# Recognition of a Nitrosopumilus output domain by a nanobody

The target was a Nitrosopumilus output domain-containing protein from Nitrososphaerota, or possibly one domain of it. Its binding site was a largely helical surface bordered by loops.

Target sequence: MNLIQLQSSQSVSSNDSRAALVLSIEIVLMRKGGPQYHQVLARLERDYECKIFDCYEHPEFLKSVLQEVYPNDYQRIIDDLIVELDEMATQKEIAEFLNLLR

Starting nanobody: QVQLQESGGGLVQAGDSLRLSCAASGRTSSIYAMGWFRQAPGKEREFVAASGRSTVVSDSVKGRFTISRNNAKNTVYLQMNSLKPEDTAVYYCVALSYSSSGQSNPASGTVYWGQGTQVTVSS

All structures and outcomes described here were computed, and none was checked by experiment. Residues are numbered sequentially along each chain, without an antibody numbering scheme.

At the start, the nanobody's framework residues Phe37 and Phe47 lay against target Val22 and Leu23, and CDR2 covered Glu26, Ile27 and Met30. CDR1 and CDR3 reached the target stretch from Leu85 to Met88. Each variant was made from the best design so far, called the template, and compared with it. All edits were in the nanobody.

## CDR3 and the edges of the site

Carrying T110L, the nanobody formed a predicted interaction that roughly matched the template's. Thr110 in CDR3 had only grazed target Met88 and Gln91, whereas leucine packed against Met88. This plausible hydrophobic pairing brought no clear benefit, and the template stayed.

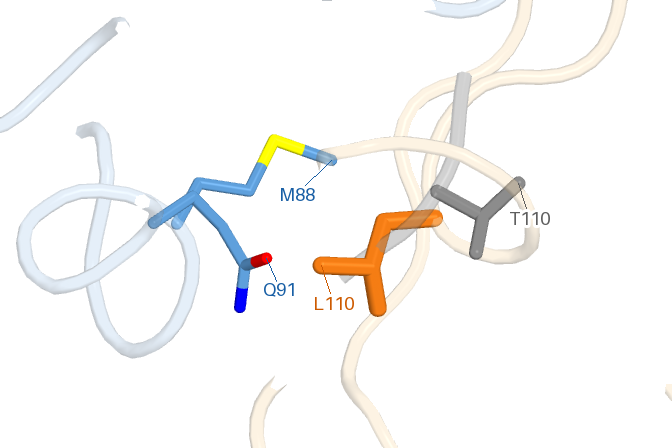
T110L beside target Met88 and Gln91, with the old side chain gray, the new one orange and target residues blue, as in all close-ups. Only one of the repeated predictions is pictured each time, with dashes for its possible hydrogen bonds; the text counts only contacts that most of the models share.

Benchmarked against the template, A107L ranked lower for predicted binding. Ala107 in CDR3 had lightly touched target Gln91. The variant could not be placed reliably, so poor accommodation of leucine at this polar edge was only a conjecture.

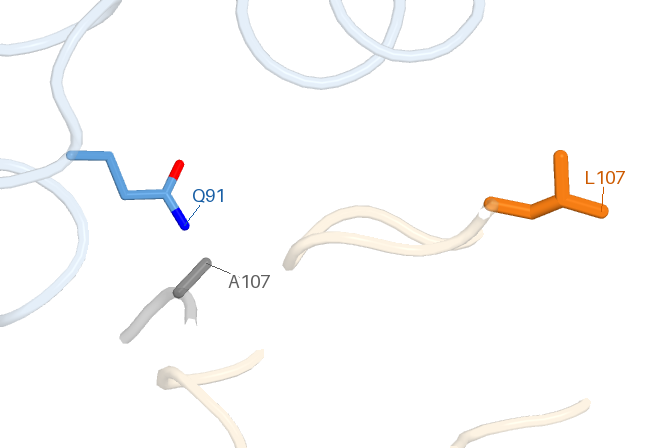
A107L near target Gln91, with the variant laid onto the earlier design's pose.

With G35L/G52V/S100N, the template was expected to remain the better binder. The original residues, one in each CDR, had brushed target Leu23, Ile27 and Glu87, respectively. No dependable pose emerged. Replacing glycines may have crowded the interface or strained the backbone, but no edit was isolated.

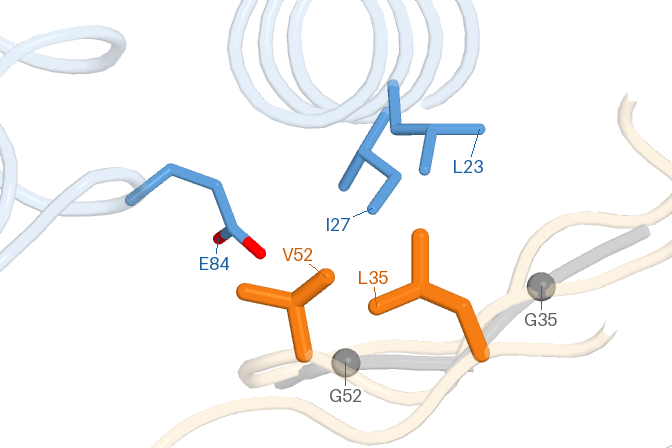
G52V and G35L with target Leu23, Ile27 and Glu84.

Carrying R53E/Y98F/S100L, the nanobody was predicted to interact more weakly than the template. Nanobody Tyr98 had packed on target Asp86, while Arg53 and Ser100 had skimmed Glu84 and Glu87. The new pose was uncertain, although a glutamate facing this acidic stretch might have been repelled.

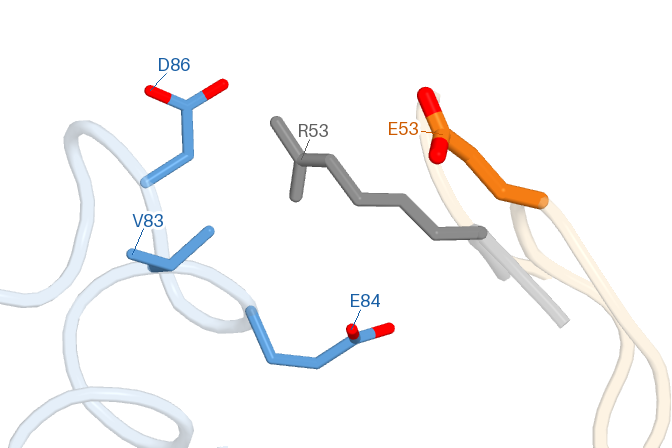
R53E near target Val83, Glu84 and Asp86, with the variant laid onto the earlier design's pose.

## CDR2 and the helical face

The S54A/Y98K/A107P variant ranked far higher for predicted binding and became the template. In CDR2, Ser54 had scarcely met target Ile27 and Arg31, whereas alanine packed on Arg31, whose long side chain offers some nonpolar surface. In CDR3, Lys98 gave up tyrosine's packing but brought positive charge near target Asp86 and Glu87. Pro107, a marginal contact, may have stiffened the loop. Elsewhere, nanobody Asp59 gained packing on target Leu41, Val111 packed on Met88, and the Ser99 backbone hydrogen-bonded to Glu87. The credit belonged to the edits as a group.

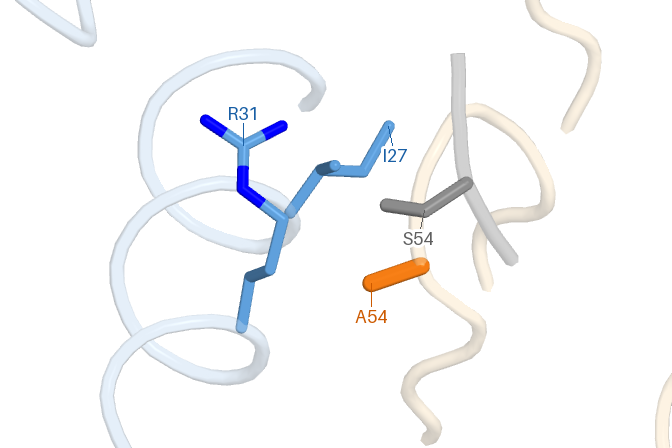
S54A with target Ile27 and Arg31.

Y32I/A54I/L96N/P107N left the template the far better binder in the prediction. Tyr32 in CDR1 had hydrogen-bonded to the target's Leu85 backbone, which an isoleucine side chain cannot do. Leu96 in CDR3 had packed on target Ala20, Leu23 and Met88, a nonpolar patch probably ill suited to asparagine. Ala54, against Arg31, and Pro107 were replaced too, and without a reliable pose the causes could not be separated.

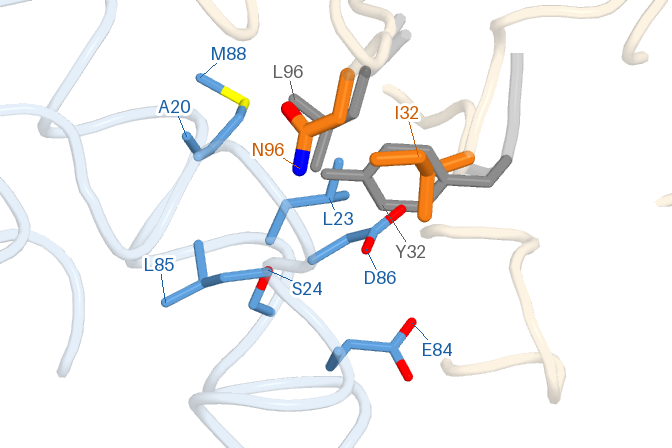
L96N and Y32I with target Ala20, Leu23, Ser24, Glu84, Leu85, Asp86 and Met88.

Carrying A54S/K98Y/Q103S/T110L, the nanobody formed a far weaker predicted interaction. This variant undid the alanine against target Arg31 and the lysine near Asp86, while nanobody Gln103 had made no lasting contact. Its placement was unresolved. Since T110L alone had been neutral earlier, suspicion fell mainly on the reversions.

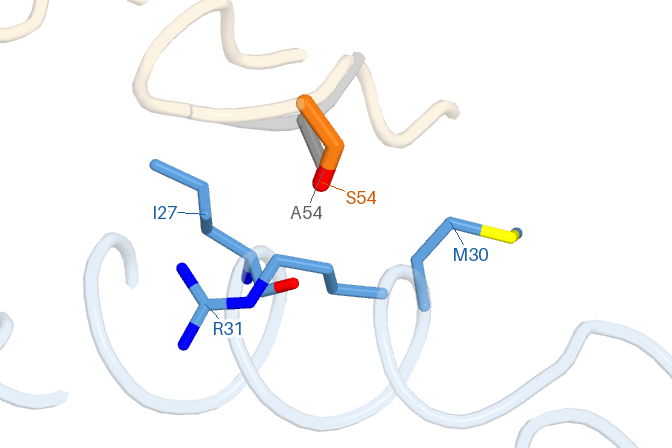
A54S near target Ile27, Met30 and Arg31, with the variant laid onto the earlier design's pose.

Benchmarked against the template, L96P ranked lower for predicted binding. Proline kept the packing on target Leu23 but lost Ala20 and Met88, and nanobody Val111 also left Met88. A new salt bridge from nanobody Lys98 to target Asp86 did not compensate. The patch apparently needed leucine's reach, though proline may also have distorted CDR3.

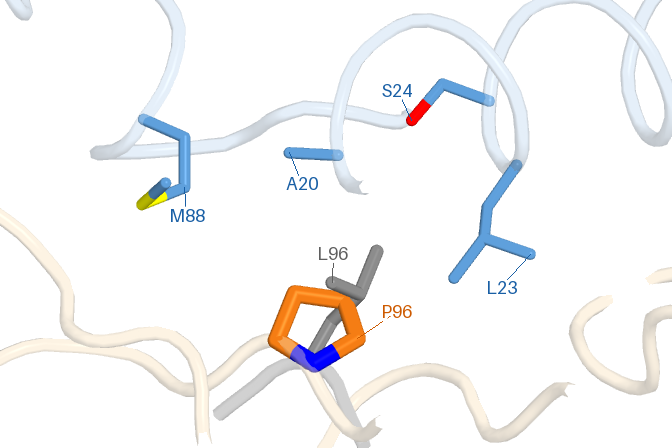
L96P with target Ala20, Leu23, Ser24 and Met88.

## CDR1 and the acidic rim

With A33H/T55F/D59F/T110N, the template was expected to be about matched as a binder, and it was retained. Ala33 in CDR1 had hardly reached target Ile27, whereas histidine packed there and hydrogen-bonded to Glu84. Asn110 added a hydrogen bond to target Glu87. In CDR2, however, Phe59 lost aspartate's hydrogen bond to target His38 and its packing on Leu41, and Phe55 stayed marginal at Met30. Gains and losses may have cancelled.

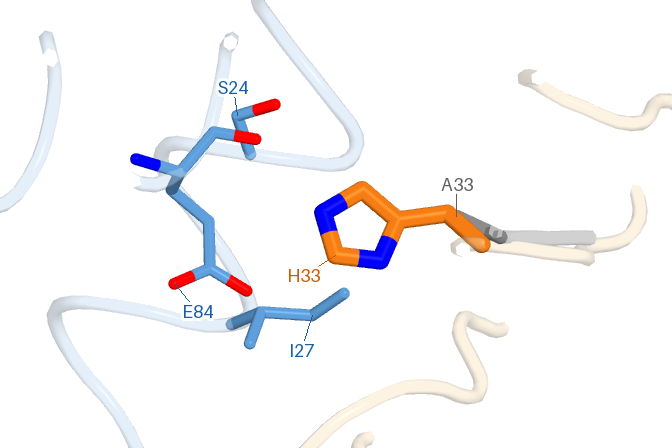
A33H with target Ser24, Ile27 and Glu84.

Carrying Y32R, the nanobody formed a stronger predicted interaction, and the variant became the template. Tyrosine had hydrogen-bonded to the backbone of target Leu85. Arginine bonded to the backbones of both Glu84 and Leu85 and packed on Leu85 and Asp86. Its long, positively charged hydrogen-bond donor plausibly suited the carbonyls of this acidic rim, at least in this template. Nanobody Ala54 also gained packing on target Met30, while Val56 lost Ile27.

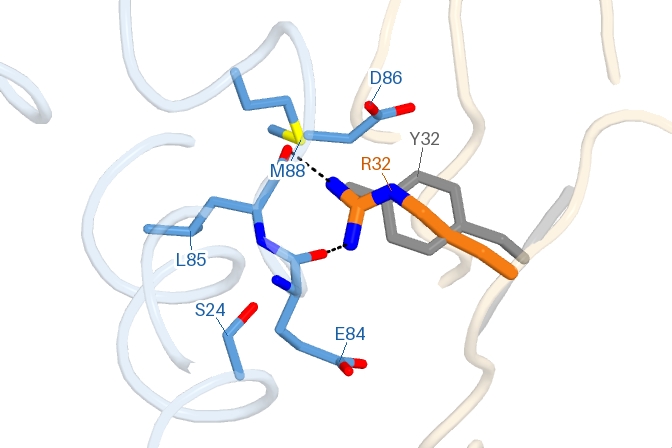
Y32R with target Ser24, Glu84, Leu85, Asp86 and Met88.

The T55G/L96P/P107V variant ranked far lower for predicted binding. Nanobody Thr55 had grazed target Met30, Leu96 had packed on Ala20 and Leu23, and the Pro107 backbone had hydrogen-bonded to Gln91. No trustworthy pose was obtained. L96P had been unfavorable alone and probably contributed again.

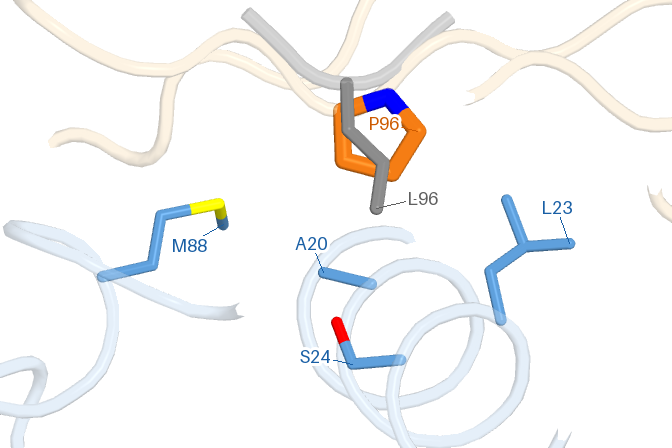
L96P with target Ala20, Leu23, Ser24 and Met88.

R32Y/A54S/S99G/T110L left the template the far better predicted binder. Tyr32 lost arginine's hydrogen bond to the target's Glu84 backbone. Ser54 gained a bond to the Ile27 backbone but gave up packing on Met30. Gly99 kept its backbone bond to target Glu87 without serine's packing, and Leu110 only skirted Met88. These modest changes did not fully explain so large a decline.

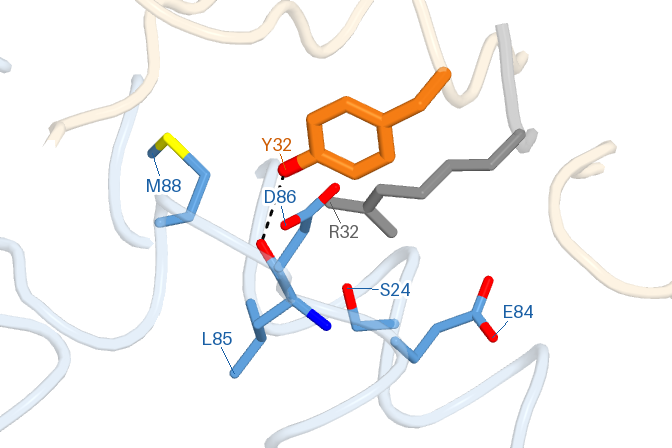
R32Y with target Ser24, Glu84, Leu85, Asp86 and Met88.

## The hydrophobic center and its surroundings

Carrying A33M/A50V/D59E/T110L, the nanobody formed a stronger predicted interaction and became the template. Met33 packed on target Leu23, Ile27 and Glu84, where alanine had made little contact. Val50 in CDR2 kept alanine's contact with Ile27 and added Leu23. Glu59 preserved the contacts with target His38 and Leu41, and Leu110 packed on Glu87 as well as Met88. Nanobody Arg53 gained a backbone hydrogen bond to target Arg31, while Arg32 let go of Leu85. Fuller coverage of Leu23 and Ile27 was a likely explanation, though the edits were not separated.

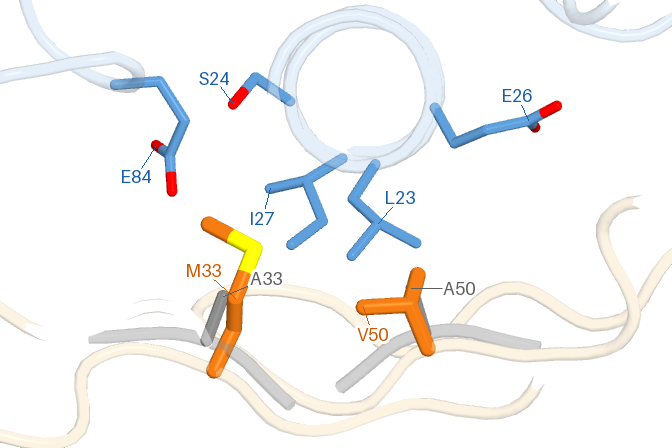
A33M and A50V with target Leu23, Ser24, Glu26, Ile27 and Glu84.

Benchmarked against this template, R32Y ranked about equally for predicted binding and was not adopted. Arginine's hydrogen bond to the target's Glu84 backbone was exchanged for tyrosine's to Leu85, and nanobody Leu110 lost its packing on Met88. Arginine's earlier advantage thus seemed to depend on context, perhaps on engaging Glu84 and Leu85 together.

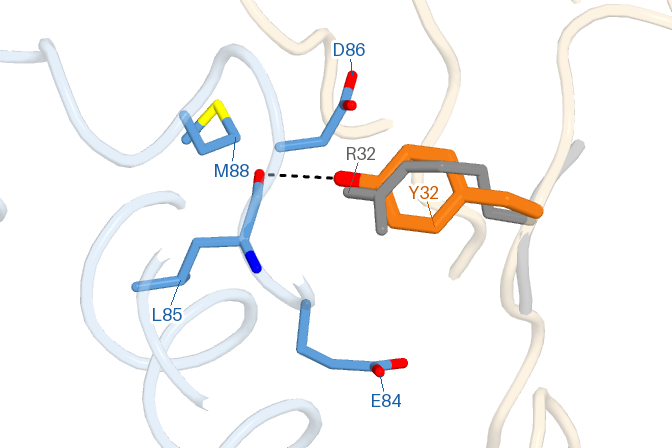
R32Y with target Glu84, Leu85, Asp86 and Met88.

With R32N/V50F/S99G, the template was expected to be the far better binder. Nanobody Arg32 and Ser99 had hydrogen-bonded to target Glu84 and Glu87, and Val50 had fitted against Leu23 and Ile27. The variant had no convincing pose. Phenylalanine may have overfilled the center, and asparagine may have been too short to reach the rim.

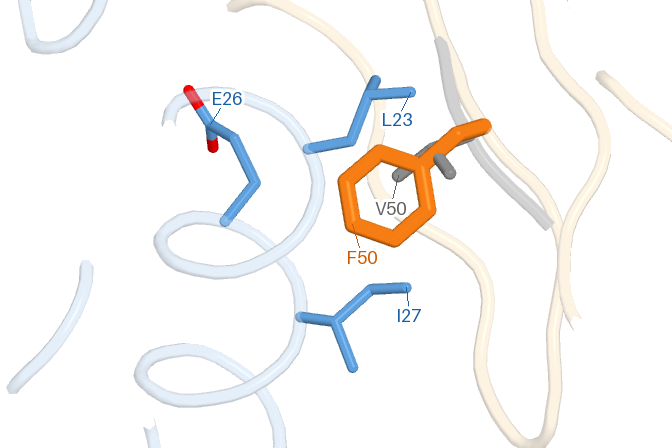
V50F near target Leu23, Glu26 and Ile27, with the variant laid onto the earlier design's pose.

Carrying S99G alone, the nanobody roughly matched the template in predicted binding, and the template stayed. Ser99 in CDR3 had hydrogen-bonded to target Glu87 through both backbone and side chain, whereas glycine barely met Asp86 and Glu87. Those bonds apparently added little, perhaps because water competed for them.

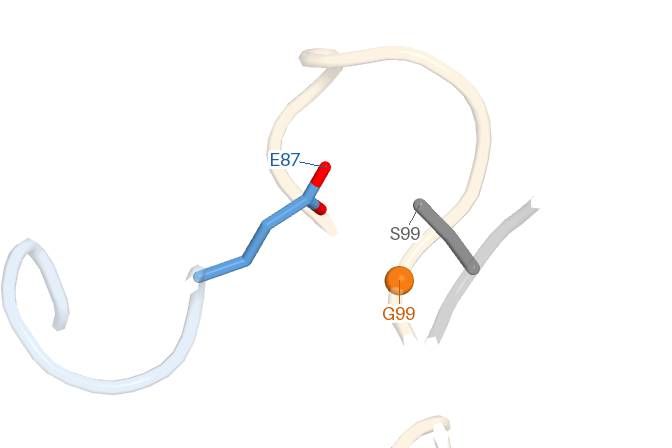
S99G with target Glu87.

The R32V/R53H/V56N/L110H variant ranked far lower for predicted binding. Val32 had no sustained target contact. His53 traded arginine's salt bridge with target Glu84 for hydrogen bonds to Glu84 and Arg31. In CDR2, Val56 had packed on target Glu26, Met30 and Tyr37, whereas asparagine kept the Met30 packing and hydrogen-bonded to the other two. His110 lost leucine's packing on target Glu87 and Met88, and nanobody Ala54 withdrew from Ile27 and Met30. The new hydrogen bonds seemingly could not replace the lost packing and charge.

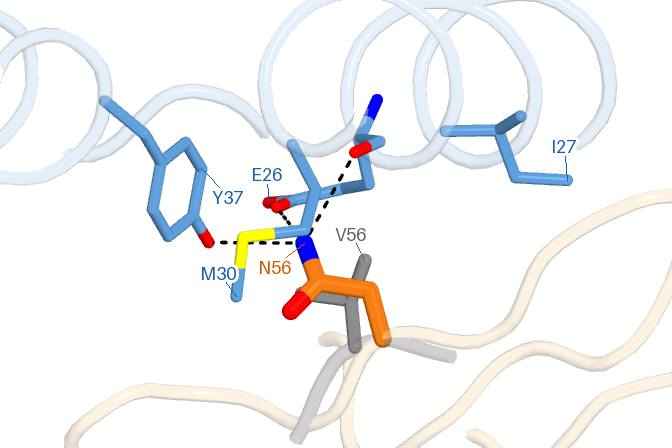
V56N with target Glu26, Ile27, Met30 and Tyr37.

## The assembled interface

The best design carried Y32R/A33M/A50V/S54A/D59E/Y98K/A107P/T110L. It ranked far above the starting nanobody for predicted binding, and its interface was modelled with confidence.

Final nanobody: QVQLQESGGGLVQAGDSLRLSCAASGRTSSIRMMGWFRQAPGKEREFVAVSGRATVVSESVKGRFTISRNNAKNTVYLQMNSLKPEDTAVYYCVALSKSSSGQSNPPSGLVYWGQGTQVTVSS

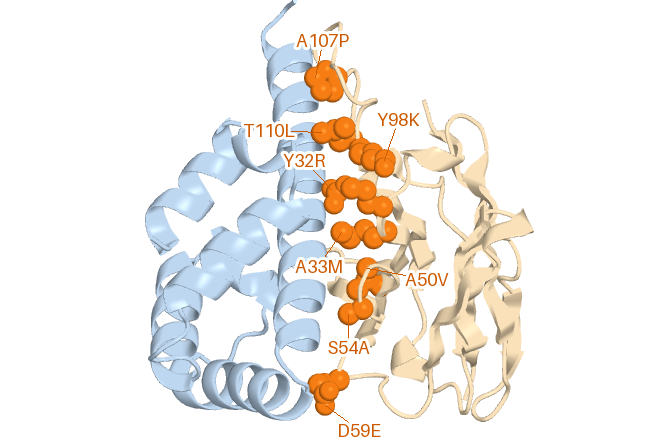
The whole final complex, with the target pale blue, the nanobody pale orange and side chains that differ from the start as orange spheres.

The predictions favored close nonpolar coverage of target Leu23, Ile27 and Met30. Nanobody Met33, Val50, Ala54 and Val56 supplied it, alongside Val94 and the framework's Phe37 and Phe47. Leu96, beside target Ala20, had the most direct support, since replacing it alone with proline was unfavorable. Leu110 and Val111 covered target Met88, though T110L by itself had been neutral.

Around this center, the predictions favored polar and charged partners. These included arginine or, depending on context, tyrosine at nanobody position 32 for the target's Glu84–Leu85 backbone, Arg53 for Glu84, and an acidic residue at 59 for His38. Lys98 and Pro107 arrived with Ala54 in the largest gain, but their separate roles remained unknown.

The predictions argued against proline at nanobody position 96 and leucine at 107. On evidence from combined edits only, they also discouraged bulk at 35 and 52, phenylalanine at 50, glutamate at 53, a return to serine at 54, and polar replacements for Val56 or Leu96. Extra hydrogen bonds did not in themselves mean better predicted binding.